# A nanobody against an ATP-binding protein from Euryarchaeota

The target, an ATP-binding protein from Euryarchaeota or possibly one domain of it: MAELTVRADLSALEAIADFLAETLAGCGDELVFAIQLAVDEACSNIILYGYGGEPGSISIACTADEDAVHVTITDDGVAFDPLTAPPPPLDVPVEERPIGGLGVHFIRTVTDSVTYAREGEKNILSMEKKRPASG

The starting nanobody: EVQLLESGGGEVQPGGSLRLSCAASGFTSSILLMSWYRQAPGKQREWVSTIPSDGRTYYAESVKGRFTISRDNAKNTLYLQMSSLRAEDTAVYYCAALTEGGYSLENLEYWGQGTLVTVKP

The predicted pose of the binder on its target:
């Protein structure tokens, strides 16, 4: 299991993406891309809606077994389920949408499972993406 | 009717460059992302690059640093600038799109018919 802890800040998203690419090397580029996209959207929601501009940290734990990739995102912010973030402004032309505003259904579309829990003073978001069958 | 139409394929020497285009028309839902895939003779289709609607870019390791994906949202056109082409880049290149009503990345809803890129050995 690999873990990365970063500040809860949009500038950290690149480091998170790099960490996932390194940790999941060998799992297939498209799977890595799908995980990066889901985690990026979830972390963006946590940063924008979970901290309200206050300092904080986000921890990413990532493991892969023969069947699936598992990612856990833990933050120390207020109780906030990033799966409840407001939908993107769909009446705005695509070229005018803010970065990271792809929407919660997007997280669910690119992963096989995502769940939220509040444990003590921490928010925990768990994701699973099944690996493609060997062929 | 929804269409994705690729163009720009052709024959090139190793080290050469090509620019592929994919024109999207007839979409009634917002396009969340557009991707390039390729399929070489006798091989499975492989992911090449994706650009979501927020403009971030993602690349397979084999093309990183050589290919550049971009999107003209006003024209609903996807581009792939390919440079430093190699024999192993020979394939039919497909444009694909996912909308808000999409199912999964493994089963993108909309696909073009493909454009052939041949890099001479």
């Amino acid at each position: 299991m690999a873990e990365l802890t970063v500040r809860a800040d949009l500038s950290a998203l690149e480091a998170i993406a790099d960490f996932l690419a390194e940790t999941l090397a060998g799992c297939g580029d498209e799977l890595v891309f799908a995980i990066q996209l889901a985690v990026d959207e979830a972390c963006s929601n946590i940063i924008l809606y979970g901290y309200g501009g206050e300092p904080g940290s986000i921890s990413i734990a990532c493991t892969a077994d023969e069947d699936a990739v598992h990612v856990t995102i833990t933050d120390d912010g207020v109780a906030f389920d990033p799966l409840t973030a407001p939908p993107p402004p769909l009446d705005v032309p695509v070229e005018e949408r803010p970065i990271g505003g792809l929407g919660v259904h997007f997280i669910r579309t690119v992963t096989d499972s995502v769940t939220y829990a509040r444990e003590g003073e921490k928010n925990i978001l768990s994701m699973e993406k099944k690996r493609p069958a060997s062929g | 009717e929804v269409q994705l139409l690729e163009s720009g394929g052709g024959e090139v020497q190793p080290g050469g460059s090509l620019r592929l285009s994919c024109a999207a028309s007839g979409f009634t839902s917002s396009i969340l992302l557009m991707s390039w895939y390729r399929q070489a003779p006798g091989k499975q289709r492989e992911w090449v690059s994706t650009i979501p609607s927020d403009g971030r870019t993602y690349y397979a390791e084999s093309v990183k640093g050589r290919f550049t994906i971009s999107r003209d949202n006003a024209k609903n056109t996807l581009y792939l600038q390919m440079s430093s082409l190699r024999a192993e880049d020979t394939a039919v290149y497909y444009c694909a799109a996912l909308t808000e009503g999409g199912y999964s990345l493994e089963n993108l809803e909309y696909w073009g018919q493909g454009t052939l890129v041949t890099v001479k050995p």

The site was largely helical. One stretch of the target supplied D29, E30, F33, A34, Q36, L37, D40 and E41, another supplied H105, F106, T109 and V110, and strands added D112 and K129. Numbering runs sequentially along each chain, with no antibody scheme, and residues are the nanobody's unless marked as the target's.

Every structure and binding effect here was computed, not measured. Each variant was built on the best design so far, which we'll call the working design, and compared with it.

## CDR2 and the CDR3 loop

We began with P52->V in CDR2, where the proline rested against target L102. As a result of this edit, predicted affinity rose sharply, and the variant became the working design. The valine only grazed target L37 and L102, but S30, L32 and S53 gained contact with target V94. Replacing the rigid proline may have let the loops settle more favorably.

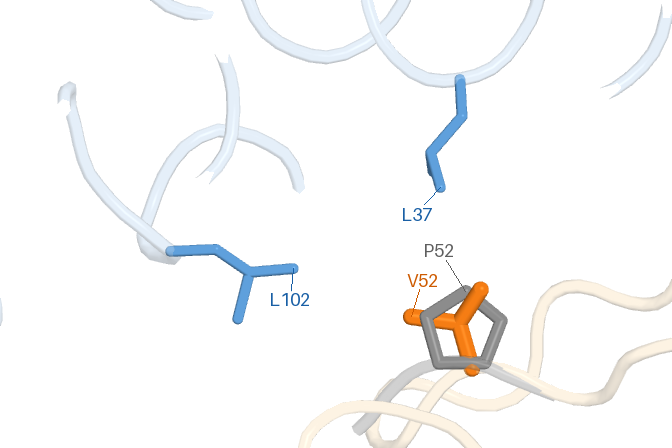
P52->V beside target L37 and L102, with the old side chain gray, the new one orange and target residues blue. Dashes in these pictures mark polar contacts in a single prediction; a bond that most other predictions lack is treated as absent in the text.

Next came Y58->N in CDR2. The tyrosine lay against target F33, Q36 and L37 and hydrogen-bonded to target D40. The prediction placed this variant far below the working design. No reliable pose emerged, but asparagine was probably too small and polar to replace the ring.

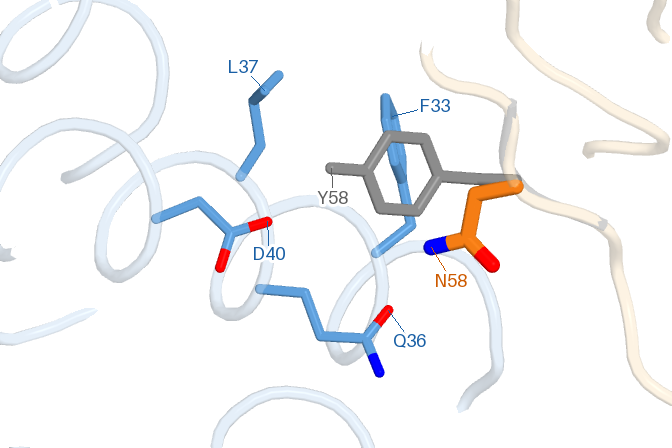
Y58->N laid onto the earlier pose, with target F33, Q36, L37 and D40.

D54->M in CDR2 came with S104->Q in CDR3. The aspartate had skimmed target E95, R97, I99 and L102, and the serine target T109. With both present, the binder's hold was expected to loosen. M54 brushed only target I99, Q104 stayed near target T109, and the pose shifted, costing S30 and L32 their contact with target V94. Either edit could have been responsible.

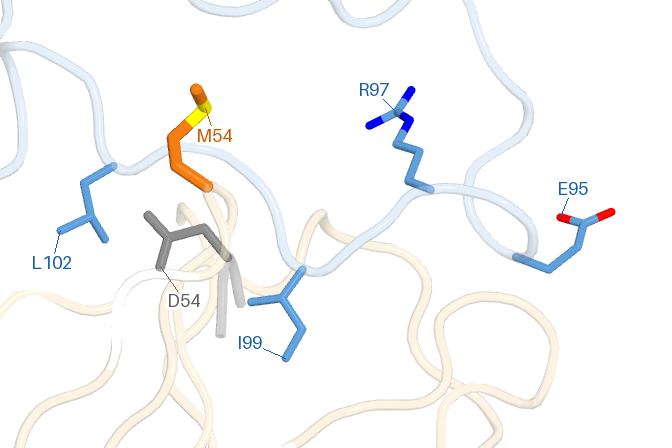
D54->M with target E95, R97, I99 and L102.

Within CDR3, E100->R was paired with G102->Q. Both old residues made backbone hydrogen bonds to target H105, and E100 formed a salt bridge with target R97. Computed affinity fell steeply as a result. There was no dependable pose to inspect, though an arginine facing target R97 could have been repelled, or the loop may have had no room for glutamine.

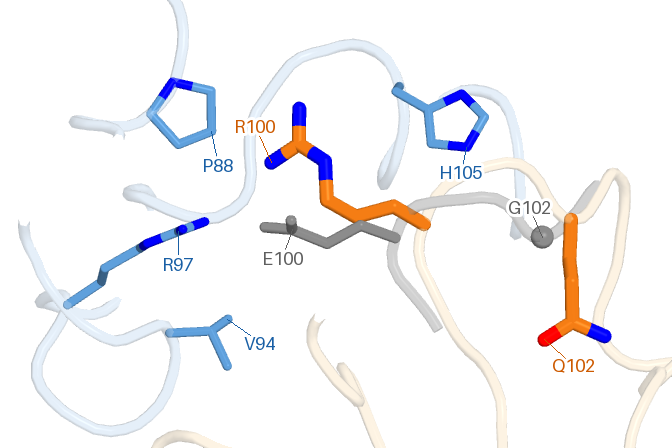
E100->R and G102->Q laid onto the earlier pose, with target P88, V94, R97 and H105.

Then came V52->A with Y103->R. The valine had lightly touched target L37 and L102, and the tyrosine target T109. Modelling put the pair below the working design. A52 reached only target L102, R103 still grazed target T109, and G102 lost its bond to target H105. Alanine may have underfilled its space, although its effect was not isolated.

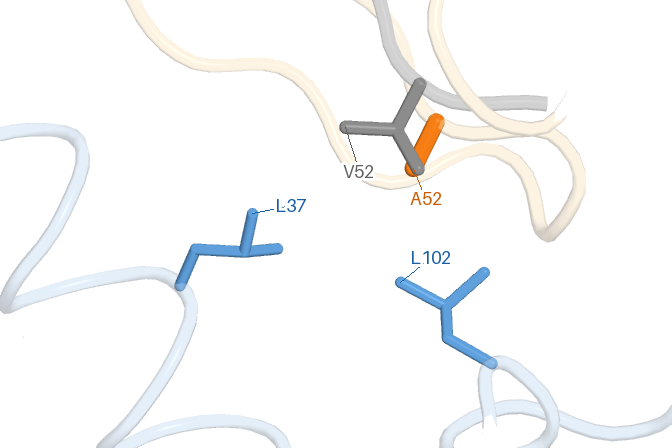
V52->A with target L37 and L102.

Another variant combined T50->M and S104->Y. T50, in CDR2, sat against target F33, while S104 just reached target T109. With these edits in place, the predicted hold loosened greatly. No trustworthy pose resulted. Both side chains had grown, so crowding was plausible at either position.

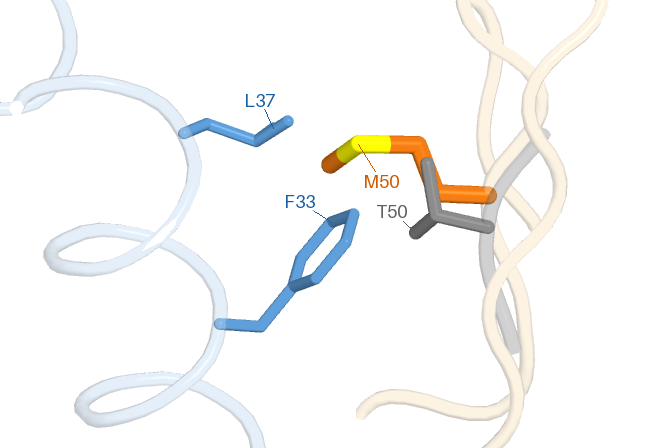
T50->M with target F33 and L37.

## CDR3 beside the target's strands

G101->T, G102->T and E106->D arrived together. G101 had no consistent partner, G102 made its backbone bond to target H105, and E106 formed a salt bridge with target K129. The edits raised predicted affinity, and all three entered the working design.

T101 still lacked a partner, T102 kept the bond, and D106 kept the bridge despite lying near the like charge of target D112. Elsewhere, V52 gained contact with target F106, while L32 and S53 left target V94. The threonines may have stiffened the loop, but we can't credit any one edit.

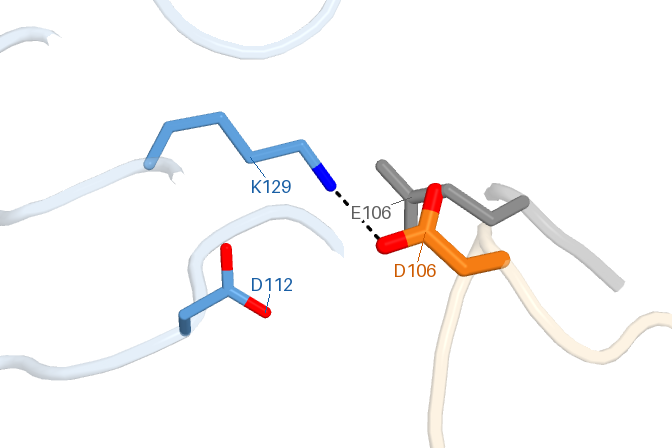
E106->D with target D112 and K129.

## Around target F33 and F106

V52->L enlarged the side chain that now leaned on target F106. This variant ranked below the working design in the prediction. The leucine met target L37 instead, and framework E61 lost its packing against target D29. Taken with proline and alanine, this suggested that valine's compact, branched shape fitted best.

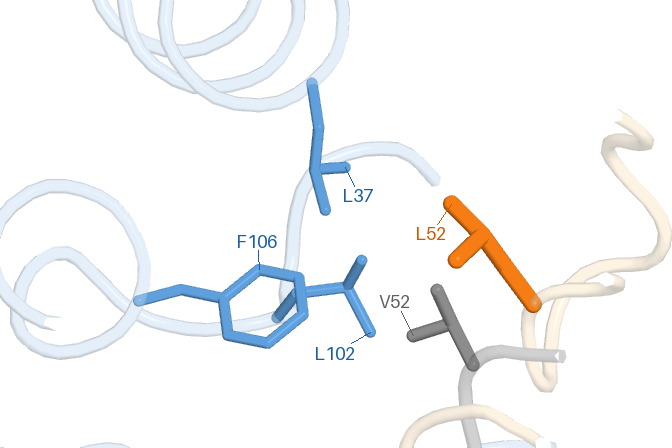
V52->L with target L37, L102 and F106.

In CDR3, L105->V changed a leucine that nestled against target F33 and V110 and shared a backbone-to-backbone hydrogen bond with target T109. With valine there, the modelled hold became much looser. V105 kept no stable target contact, and V52 lost target F106. The shorter side chain probably could not reach the hydrophobic patch.

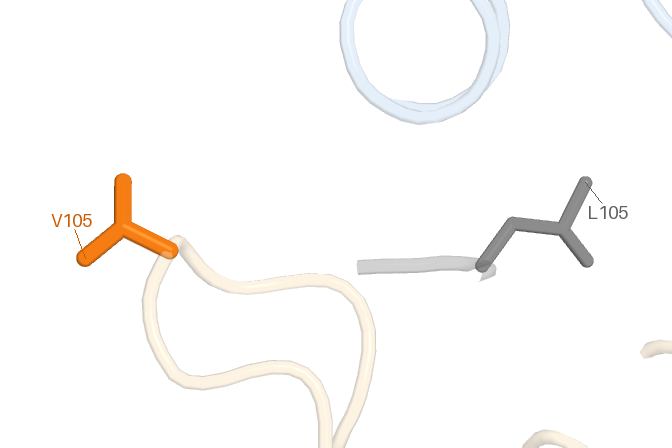
L105->V, with the old binder laid onto the new pose.

The next variant carried L32->M, T50->M and L105->I. L32, in CDR1, had lain against target H105 and F106, T50 against target F33, and L105 against target F33 and V110. Together, the edits cut predicted affinity sharply.

M32 met target V94, L102 and F106, and M50 stayed on target F33. I105 retained target V110 and the backbone bond but lost target F33, while R56 lost a salt bridge to target E41. Isoleucine, like valine, branches close to the backbone and may have lacked leucine's reach, though the methionines could also have contributed.

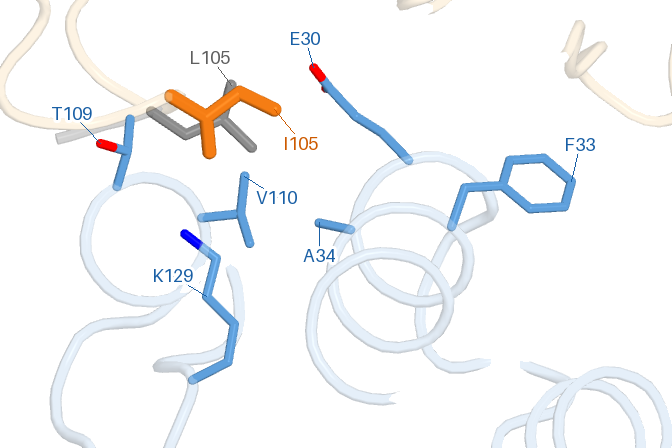
L105->I with target E30, F33, A34, T109, V110 and K129.

## Along target L102, H105 and T109

D54->T was tried with E100->L. By now D54 rested on target L102, and E100 made a backbone bond to target H105. The calculation placed this variant below the working design. T54 had no lasting contact, L100 met target L90 instead, and the bridge from R56 to target E41 disappeared. The new hydrophobic contact apparently did not repay the losses.

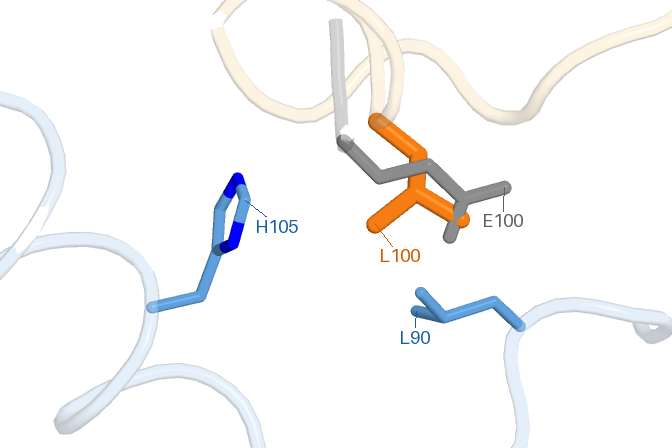
E100->L with target L90 and H105.

T101->S was tried with Y103->K. The threonine had no regular partner, and the tyrosine skimmed target R108 and T109. With both edits present, the hold was predicted to tighten, and this became the working design. S101 remained without a partner and K103 only brushed target T109, so the contacts did not explain the gain.

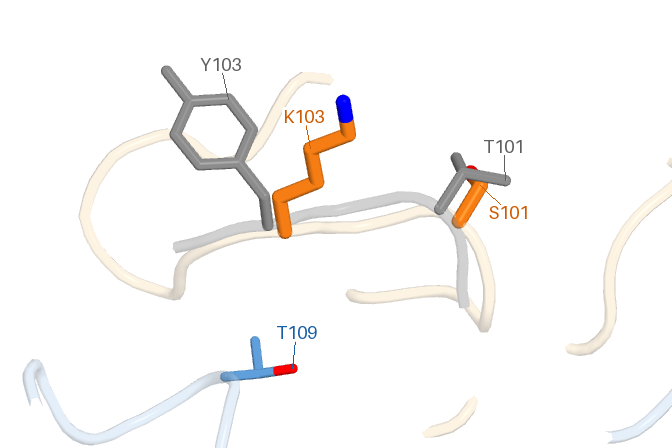
Y103->K and T101->S with target T109.

## The helix from target F33 to E41

Y58->V replaced a ring that, in this working design, lay against target F33. Predicted affinity dropped steeply as a result. Valine still touched that residue, but the pose shifted, with V52 losing its packing against target F106 and E61 against target D29. Both replacements at position 58 suggested that a large aromatic side chain helped seat the binder.

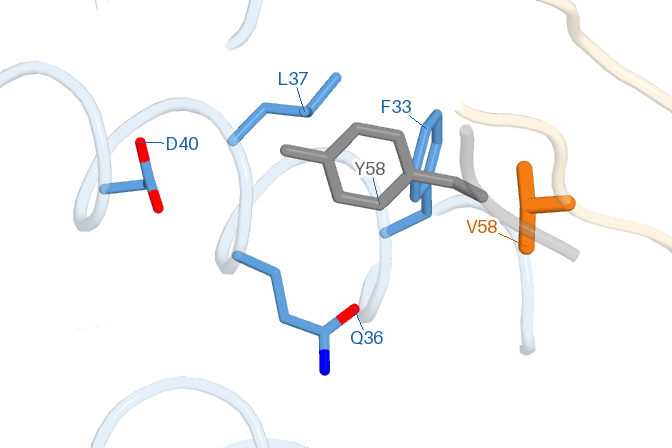
Y58->V with target F33, Q36, L37 and D40.

T50->L was combined with E100->D and K103->Y. T50 sat on target F33, while E100 and K103 lightly touched target H105 and T109, respectively. Modelling ranked the variant far below the working design and gave no reliable pose. Every variant that enlarged T50 had fared badly, hinting at limited room, but each carried other edits too.

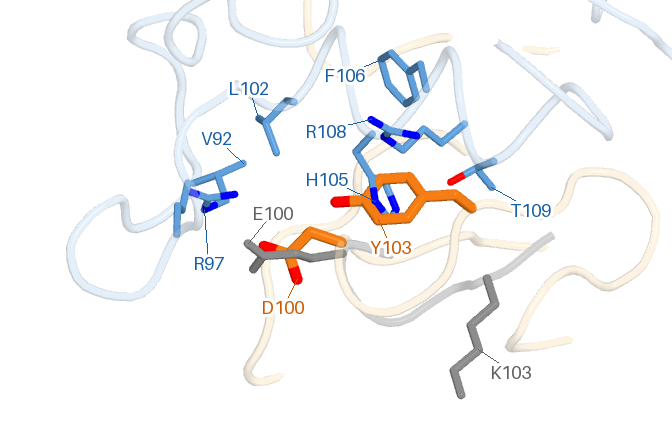
K103->Y and E100->D laid onto the earlier pose, with target residues including R97, H105, R108 and T109.

In CDR2, R56->N changed an arginine that formed salt bridges with target D40 and E41. With asparagine present, the expected hold was far weaker. The complex could not be placed with confidence, but a short, neutral side chain presumably could not replace arginine's attraction to that acidic pair.

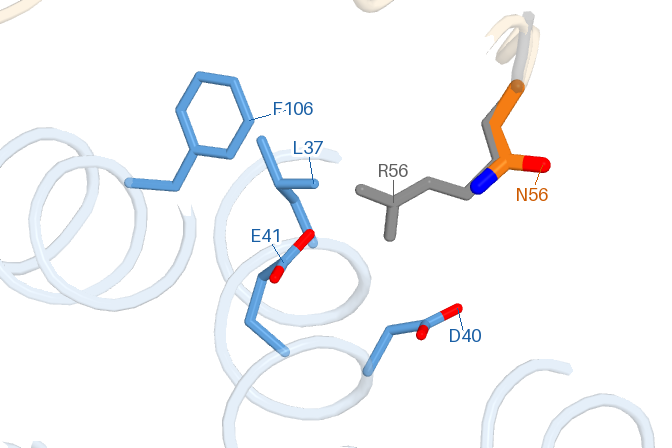
R56->N laid onto the earlier pose, with target L37, D40, E41 and F106.

## The whole interface

The best design overall was the one formed by adding T101->S and Y103->K. Relative to the start it carried P52->V, G101->S, G102->T, Y103->K and E106->D. It was predicted to bind far better, with a confidently modelled interface.

Its sequence: EVQLLESGGGEVQPGGSLRLSCAASGFTSSILLMSWYRQAPGKQREWVSTIVSDGRTYYAESVKGRFTISRDNAKNTLYLQMSSLRAEDTAVYYCAALTESTKSLDNLEYWGQGTLVTVKP

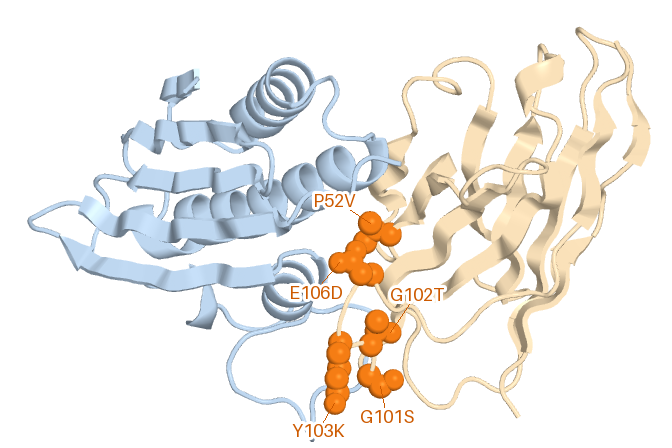
The final complex, with the target pale blue, the binder pale orange and side chains that differ from the start as orange spheres.

So what did this target want? Single edits gave the clearest evidence. The predictions favored an aromatic Y58 and a full-length L105 around target F33, a long, positive R56 facing target D40 and E41, and a compact V52 beside target F106.

Around these, L32 and L33 covered target F106, and framework Y37, W47, A60 and E61 met the region of target D29 and E30, though none was tested alone. In CDR3, the favored combination was S101, T102, K103 and D106, which preserved a backbone bond to target H105 and a salt bridge to target K129.

The predictions argued against shrinking Y58 or L105, neutralizing R56, or placing proline or leucine at 52. Less certainly, because those edits came in groups, they also favored keeping T50 small and leaving D54, E100 and S104 alone.